# Mutations in a minibinder designed against sigma-24 of Sorangium cellulosum

The surface covered by the binder on the target, RNA polymerase subunit sigma-24 from Sorangium cellulosum, was largely helical. It combined an arginine-rich stretch near the N terminus, a patch of nonpolar side chains, and further arginines toward the C terminus. The starting minibinder had 80 residues and met this surface mainly through its second and third helices.

Target sequence: MSDLNDEELRALLPGMRRFAASLTRDASAADDLVQSCLEKTLSRWQTKRPEGSLKAWLYAIMVRQFLDGRRRAGRVRRLLEAFGVRAEGEHPGEEAVLARSSLGAFDKLSVDHRAVLLLVTVEGFSYQEAAQALDVPIGTVMSRLSRAREAYRALTEAEPAPARIRRVK

Starting binder sequence: SKEVEKEFKKLLKIAISLASKVKDLKTAKDAKKKIRKIVDKMEKILEEEGDDKKLTDIFYPVYYVYVAVSLKLALYEADQ

Computed backbone of the complex, before any changes:
């Protein structure tokens, strides 16, 4: 029987937490997601261990747990508040505002689009690894990534202009 | 500790400064590479310090900056 290596798992925890934070946009929700992922991993370790890397397997469980939507309540509101607090940085110039705007566009993407961008674009997973993590065919990863990128571009180019055509009632 | 918290705040300022310099493909590549090293350094310290909430609250904004720069780099690359 091959036991789960505590040292290897501990080495992966920081990355798991930051990935969960990117998905949930809330530190408390991120910790809950990681804890839920670890519980699932321990319960399933002996029955369904893939030949792939432990990292890919853990991320697959974490993405699936998140996509089930079980910890959504209040998360969007908390993320918006946390994002606003971060705005007090040393760089009040246009670049700091632009970086925040780009992150705001990311938050408006669908969960599926955010997940594929985080796995491939940010974390550097291969298409094969992302397909395994998302439990979809590799062709779906490729098409979803393309659509996610275009959606992100559209949101970053569609500046908020509420004063143009705004109804009062 | 207070010494580690001070270091984390310094690293956040550096990450924001690097992100503020992004205006083309070259500066985006440079910023992403350097901010990744900051993220990795902070993660190693968090592993050693046991994930103090104060440290984590400073770390997440650094990672969010890393995400934003990564996405912007991808758009610059697509525009080639």

All structures and binding outcomes described here came from models, and none was measured. Every mutation was in the binder, and each variant was built from, and compared with, the best design so far.

## A74→S

A74→S, in helix 3, was predicted to be highly advantageous. The alanine had only grazed target T121, whereas the serine formed a hydrogen bond with target R149. Serine adds a hydroxyl with little extra bulk, and a polar partner for the arginine plausibly explained the gain. Binder I16 also reached target A99, although binder K32 lost its hydrogen bond to the backbone of target T121, and binder Y66 and S70 loosened against target V122. This variant became the best design so far.

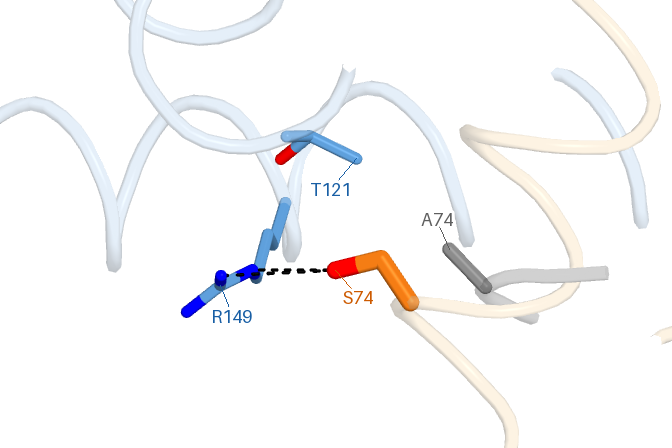
A74→S beside target T121 and R149, with the old side chain in gray, the new one in orange and target residues in blue. Dashes in these pictures mark polar contacts in a single prediction; some don't hold up in repeat predictions, and the text doesn't count them.

## V39→L, L71→F and L75→N

Together, V39→L, L71→F and L75→N were predicted to be damaging. In helix 2, L39 lacked even the valine's marginal contact with target R18. In helix 3, L71 had rested among target F106, L117, T121 and Y152; phenylalanine gave up T121 and added L109 and L118. N75 made hydrogen bonds with target R149 and R153 but lost the leucine's contact with Y152. The binder moved, and its L12 and K13 left target E95. The new contacts evidently did not compensate, though no single mutation could be blamed.

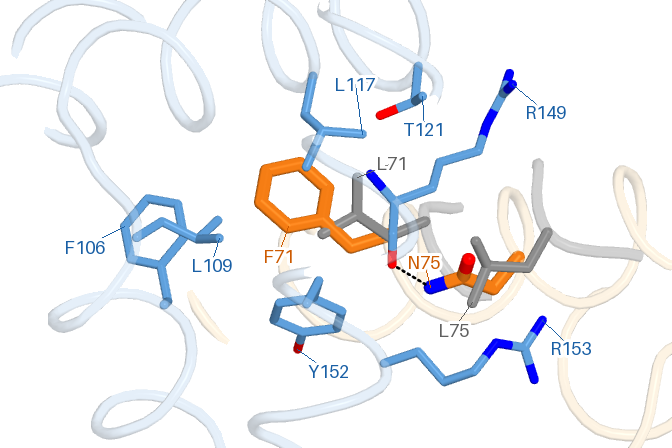
L71→F and L75→N with target F106, L109, L117, T121, R149, Y152 and R153.

## Y66→F, V67→I and S74→A

The helix 3 combination Y66→F, V67→I and S74→A was predicted to be severely damaging. F66 lay more firmly against target V122 than the tyrosine had, while I67 kept V122 but lost target L103 as the binder repositioned. A74 still touched target R149 but could not hydrogen bond through its side chain. Undoing the earlier serine mutation probably contributed, although the other changes may also have mattered.

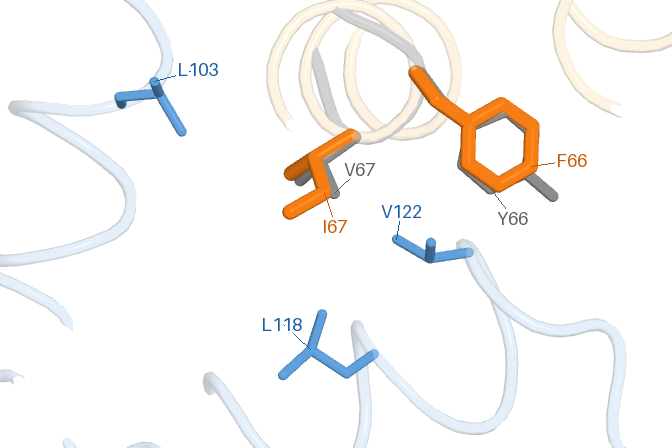
V67→I and Y66→F near target L103, L118 and V122, with the old binder superimposed on the new pose.

## L71→I

L71→I was predicted to be tolerated, with essentially no change. Isoleucine retained target F106, L117 and Y152 and gave up T121, which binder S74 now touched. The result suggested that this nonpolar site accepted either shape of an aliphatic side chain of this size. The best design so far kept its leucine.

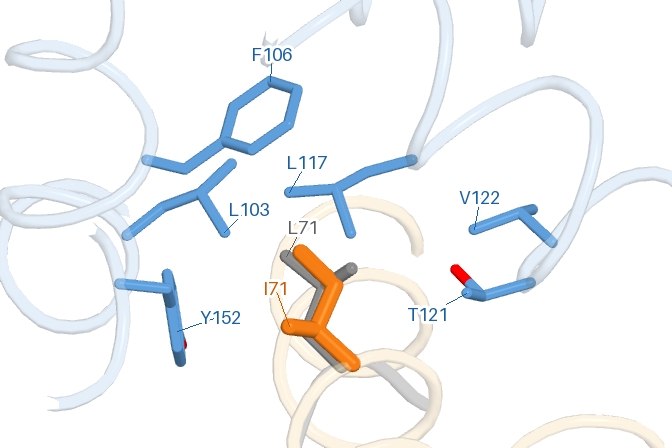
L71→I among target L103, F106, L117, T121, V122 and Y152.

## P61→M and L75→F

Pairing P61→M with L75→F was predicted to be strongly damaging. The helix 3 proline had lain against target A96 and R100, and methionine found no lasting partner. F75 met the same target residues as leucine: R149, Y152 and R153. The binder settled differently, with its L12 and K13 detached from the target's E95–A96 loop region. Proline constrains the backbone, so its removal may have altered how helix 3 was presented, but the larger ring at position 75 could also have been responsible.

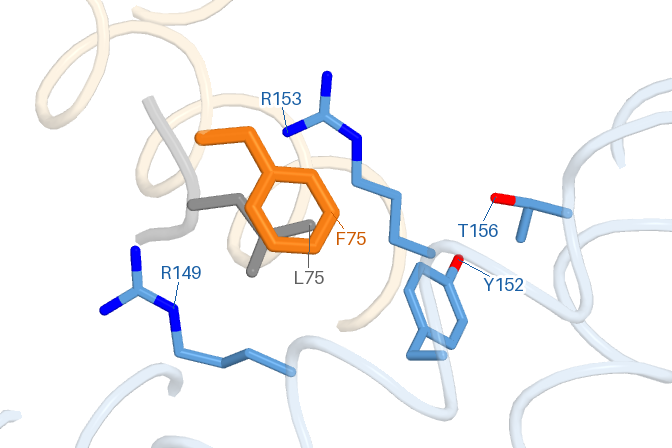
L75→F beside target R149, Y152, R153 and T156.

## L12→K and Y64→T

A strongly damaging effect was predicted for L12→K with Y64→T. In helix 1, lysine lost the leucine's contacts with target E95 and A96, despite carrying a charge opposite to the glutamate's. In helix 3, Y64 had spanned target A21, R25, R100 and L103 and hydrogen bonded to the A21 backbone. Threonine touched only target F83 in a displaced complex. It may have been too small and polar for this space, though the lysine's effect could not be separated.

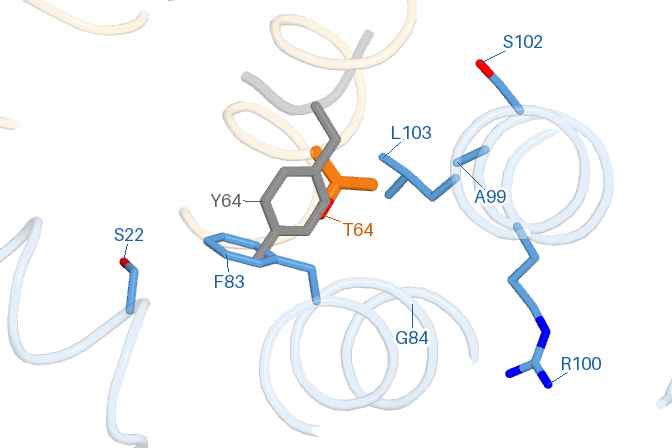
Y64→T with target S22, F83, G84, A99, R100, S102 and L103.

## E43→A and L71→N

The variant carrying E43→A and L71→N was predicted to be very damaging. E43, in helix 2, had contacted target P14 and formed a salt bridge with target R18; alanine scarcely reached the arginine. N71 hydrogen bonded to target T121 and stayed against Y152 but lost F106 and L117, and the binder shifted. Either the missing charge pair or the polar amide in a hydrophobic site could have accounted for the decline.

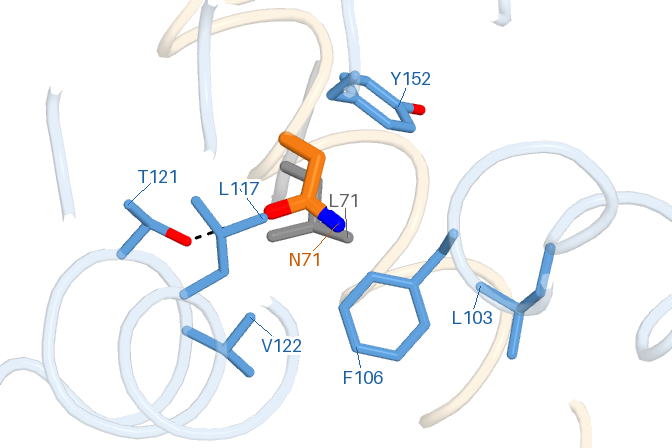
L71→N among target L103, F106, L117, T121, V122 and Y152.

## Y66→L

On its own, Y66→L was predicted to be severely damaging. The tyrosine had made only glancing contact with target V122, and leucine made none that persisted. That small difference did not explain the outcome. Binder L12 and P61 also lost target A96, and binder I16 lost target A99, suggesting an indirect effect on how the helices sat.

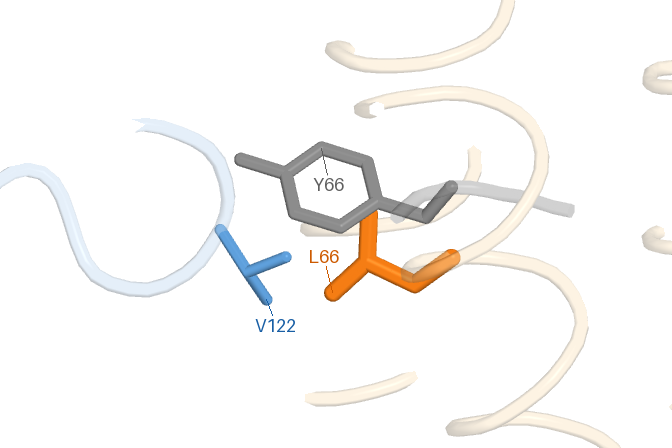
Y66→L near target V122.

## S70→V, L71→Y and L75→E

S70→V, L71→Y and L75→E, all in helix 3, were jointly predicted to be highly damaging. V70 made firmer contact with target T121 than serine had. Y71 hydrogen bonded to the backbone of target R149 but no longer touched F106. E75 formed a salt bridge with target R153 while surrendering R149 and Y152. Binder L12 and I16 lost contacts as well. The new polar interactions may have been a poor exchange for nonpolar ones, since polar groups must shed water on entering an interface.

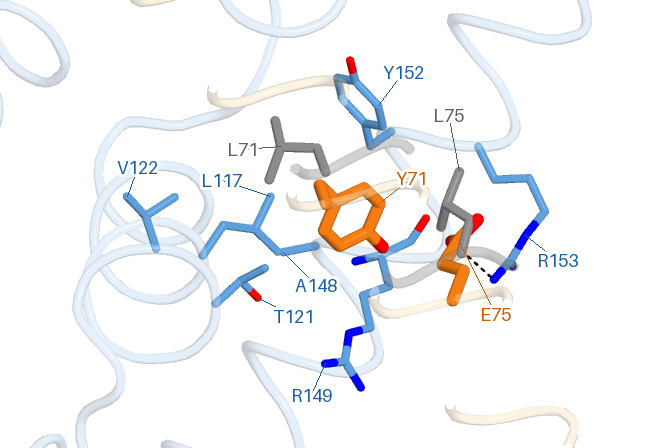
L71→Y and L75→E with target L117, T121, V122, A148, R149, Y152 and R153.

## E47→Y

E47→Y, in helix 2, was predicted to be strongly damaging. Both side chains merely brushed target P14, so direct contacts offered no explanation. Binder E43 lost target P14, and binder L12 and P61 lost target A96. Removing a negative charge near the target's arginine-rich stretch was one possible cause.

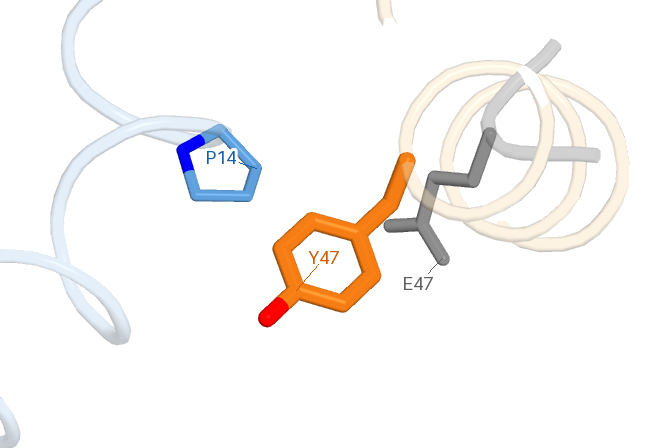
E47→Y near target P14.

## R36→E, Y64→R and L75→K

Combining R36→E, Y64→R and L75→K was predicted to be severely damaging. The binder could not be placed reliably, so the new contacts were unknown. R36, in helix 2, had sat near the like charge of target R18, which made glutamate chemically reasonable there. However, the other mutations put positive charges where Y64 had touched target R25 and R100, and where L75 had touched target R149 and R153. Repulsion was therefore a possible explanation.

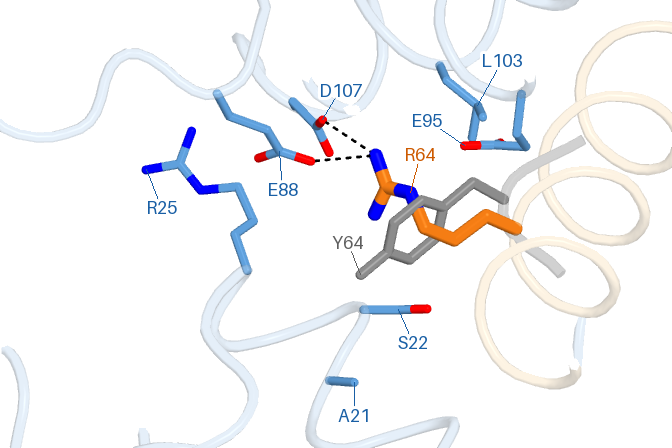
Y64→R in an uncertain pose, with target A21, S22, R25, E88, E95, L103 and D107.

## D51→Y and K72→Q

D51→Y with K72→Q was predicted to be advantageous. In the loop before helix 3, the aspartate's salt bridge with target R17 gave way to a tyrosine lying against that arginine. An aromatic ring can cover an arginine's aliphatic stem or its flat charged group. Q72, like the lysine, was only marginally in contact with target Y152, but the change removed a positive charge near a basic surface. Binder Y66 also regained target V122. Either mutation could have supplied the benefit, and both were carried into the new best design so far.

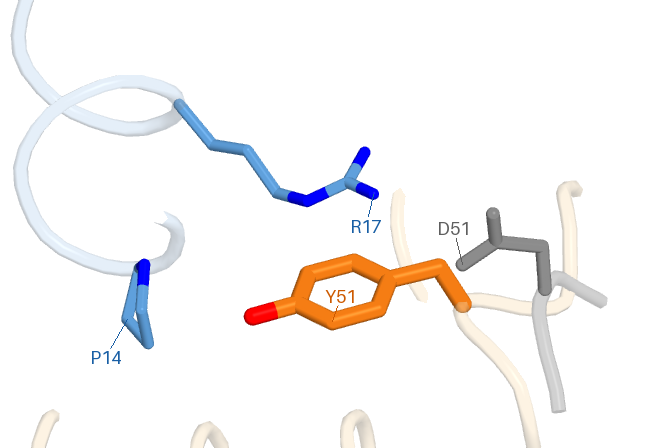
D51→Y beside target P14 and R17.

## F59→Q

The single mutation F59→Q was predicted to be very damaging. The phenylalanine in helix 3 had rested against target R18, which glutamine hardly reached. Binder E43 also lost its close packing with that arginine. A broad nonpolar ring seemed to support R18 better than a flexible amide did.

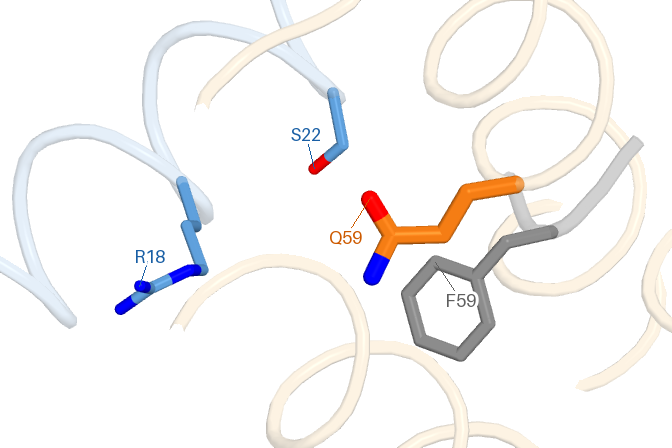
F59→Q near target R18 and S22.

## S20→E, Y64→I and S70→V

An advantageous effect was predicted for S20→E, Y64→I and S70→V together. E20, in helix 1, lost the serine's contact with target R167. I64 gave up target A21, including the hydrogen bond, and R100, but kept R25 and L103 and added S22 and F106. V70 settled against target T121 and V122, which serine had only skimmed.

The binder moved so that its V67 reached target F106 and its A68 backbone hydrogen bonded to target Y152, while helix 1 withdrew from target E95. A closer fit of helix 3 to the nonpolar patch was a plausible reason for the gain. No mutation was isolated, and S70→V had also appeared in a damaging combination. All three were retained in the best design so far.

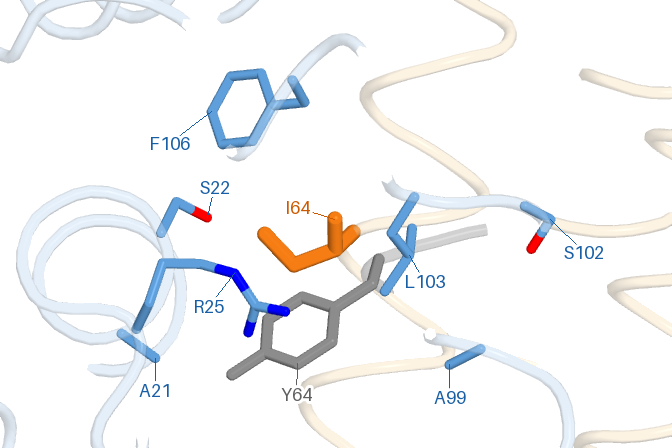
Y64→I with target A21, S22, R25, A99, S102, L103 and F106.

## F59→A

F59→A was predicted to be severely damaging. Alanine lost the ring's contact with target R18, and binder I64 came away from target R25 and F106. A new hydrogen bond between binder Y51 and target R17 did not make up for this. As with glutamine, the result suggested a need for a sizeable nonpolar side chain at position 59.

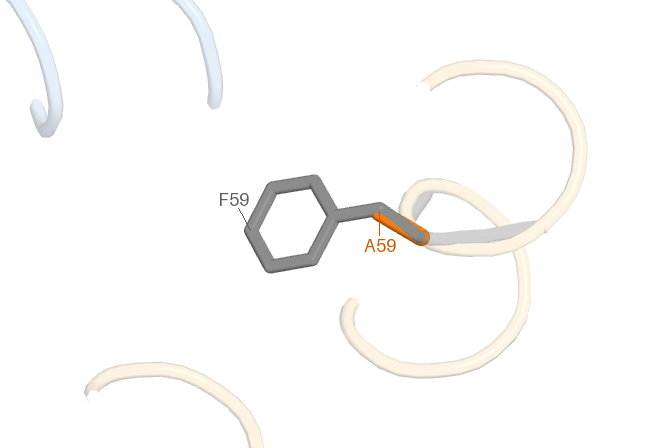
F59→A with the old binder superimposed on the new pose and no target residue near enough to be drawn.

## F59→W and L75→F

F59→W together with L75→F was predicted to be damaging. Tryptophan kept target R18 and added A21, while F75 added target Y152 to the leucine's contacts with R149 and R153. Contacts elsewhere were rearranged: binder Y60 traded target A27 for a hydrogen bond with D107, binder E43 lost target P14, and binder I64 lost target S22. The larger rings may have disturbed their neighbors' fit, but their separate effects remained unknown.

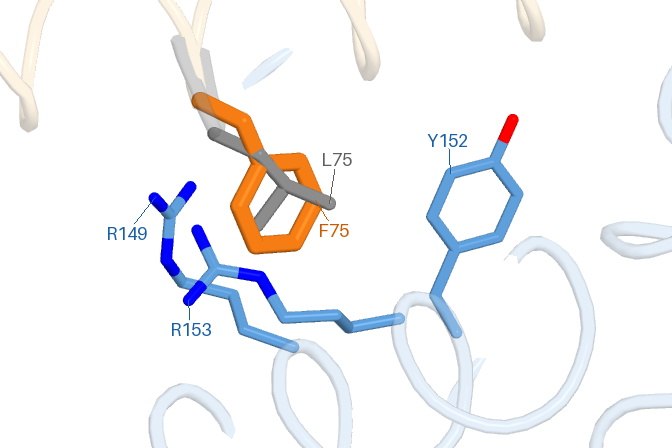
L75→F against target R149, Y152 and R153.

## V39→R

V39→R was predicted to be strongly damaging. The valine had been at the fringe of target R18, whereas arginine pressed against it and brought like charges together. The binder shifted, and its I64 lost target R25. Electrostatic repulsion probably outweighed the added contact, perhaps helped by the extra bulk.

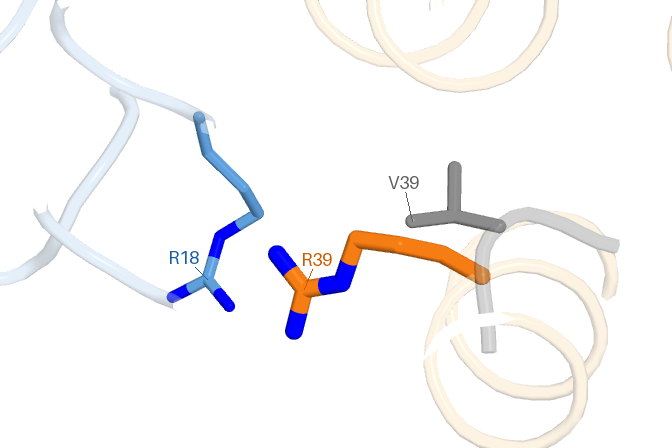
V39→R beside target R18.

## The final design and the target's preferences

The best design overall carried S20→E, D51→Y, Y64→I, S70→V, K72→Q and A74→S. It was predicted to be highly advantageous relative to the starting binder, and its interface was modelled with confidence.

Final binder sequence: SKEVEKEFKKLLKIAISLAEKVKDLKTAKDAKKKIRKIVDKMEKILEEEGYDKKLTDIFYPVYIVYVAVVLQLSLYEADQ

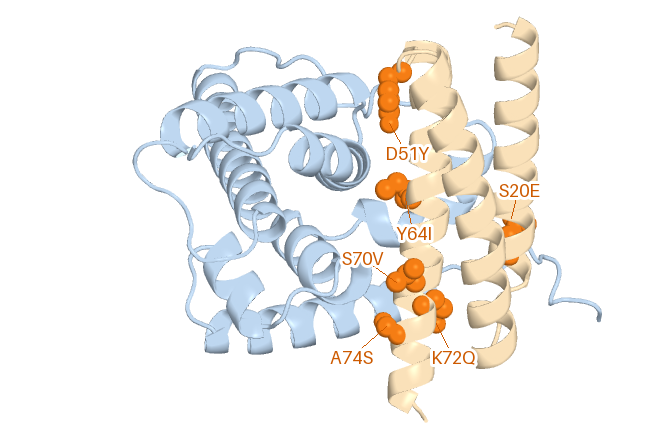
The final complex, with the target in pale blue, the binder in pale orange and side chains that differ from the start as orange spheres.

The predictions favored a helix 3 that laid aliphatic side chains across target L103, F106, L117, L118, T121, V122 and Y152. Binder I64, V67, V70 and L71 covered this patch, and position 71 also accepted isoleucine. At the helix's far end, serine at binder position 74 gave the clearest isolated gain, hydrogen bonding to target R149. Binder L75 lay against target R149 and R153, and binder D79 formed a salt bridge with the latter.

At the target's N-terminal arginines, the favored arrangement placed binder F59 and Y63 against R18, paired that arginine with binder E43, and set binder Y51 against R17. The evidence was most direct for the ring at position 59.

The predictions disfavored a small or polar residue at binder position 59, added positive charge beside target R18, and the mutations Y66→L and E47→Y, even though those two sites made little direct contact. Aromatic or polar residues at position 71, and every replacement tried at position 75, appeared only in damaging combinations, so the predictions argued against them less firmly.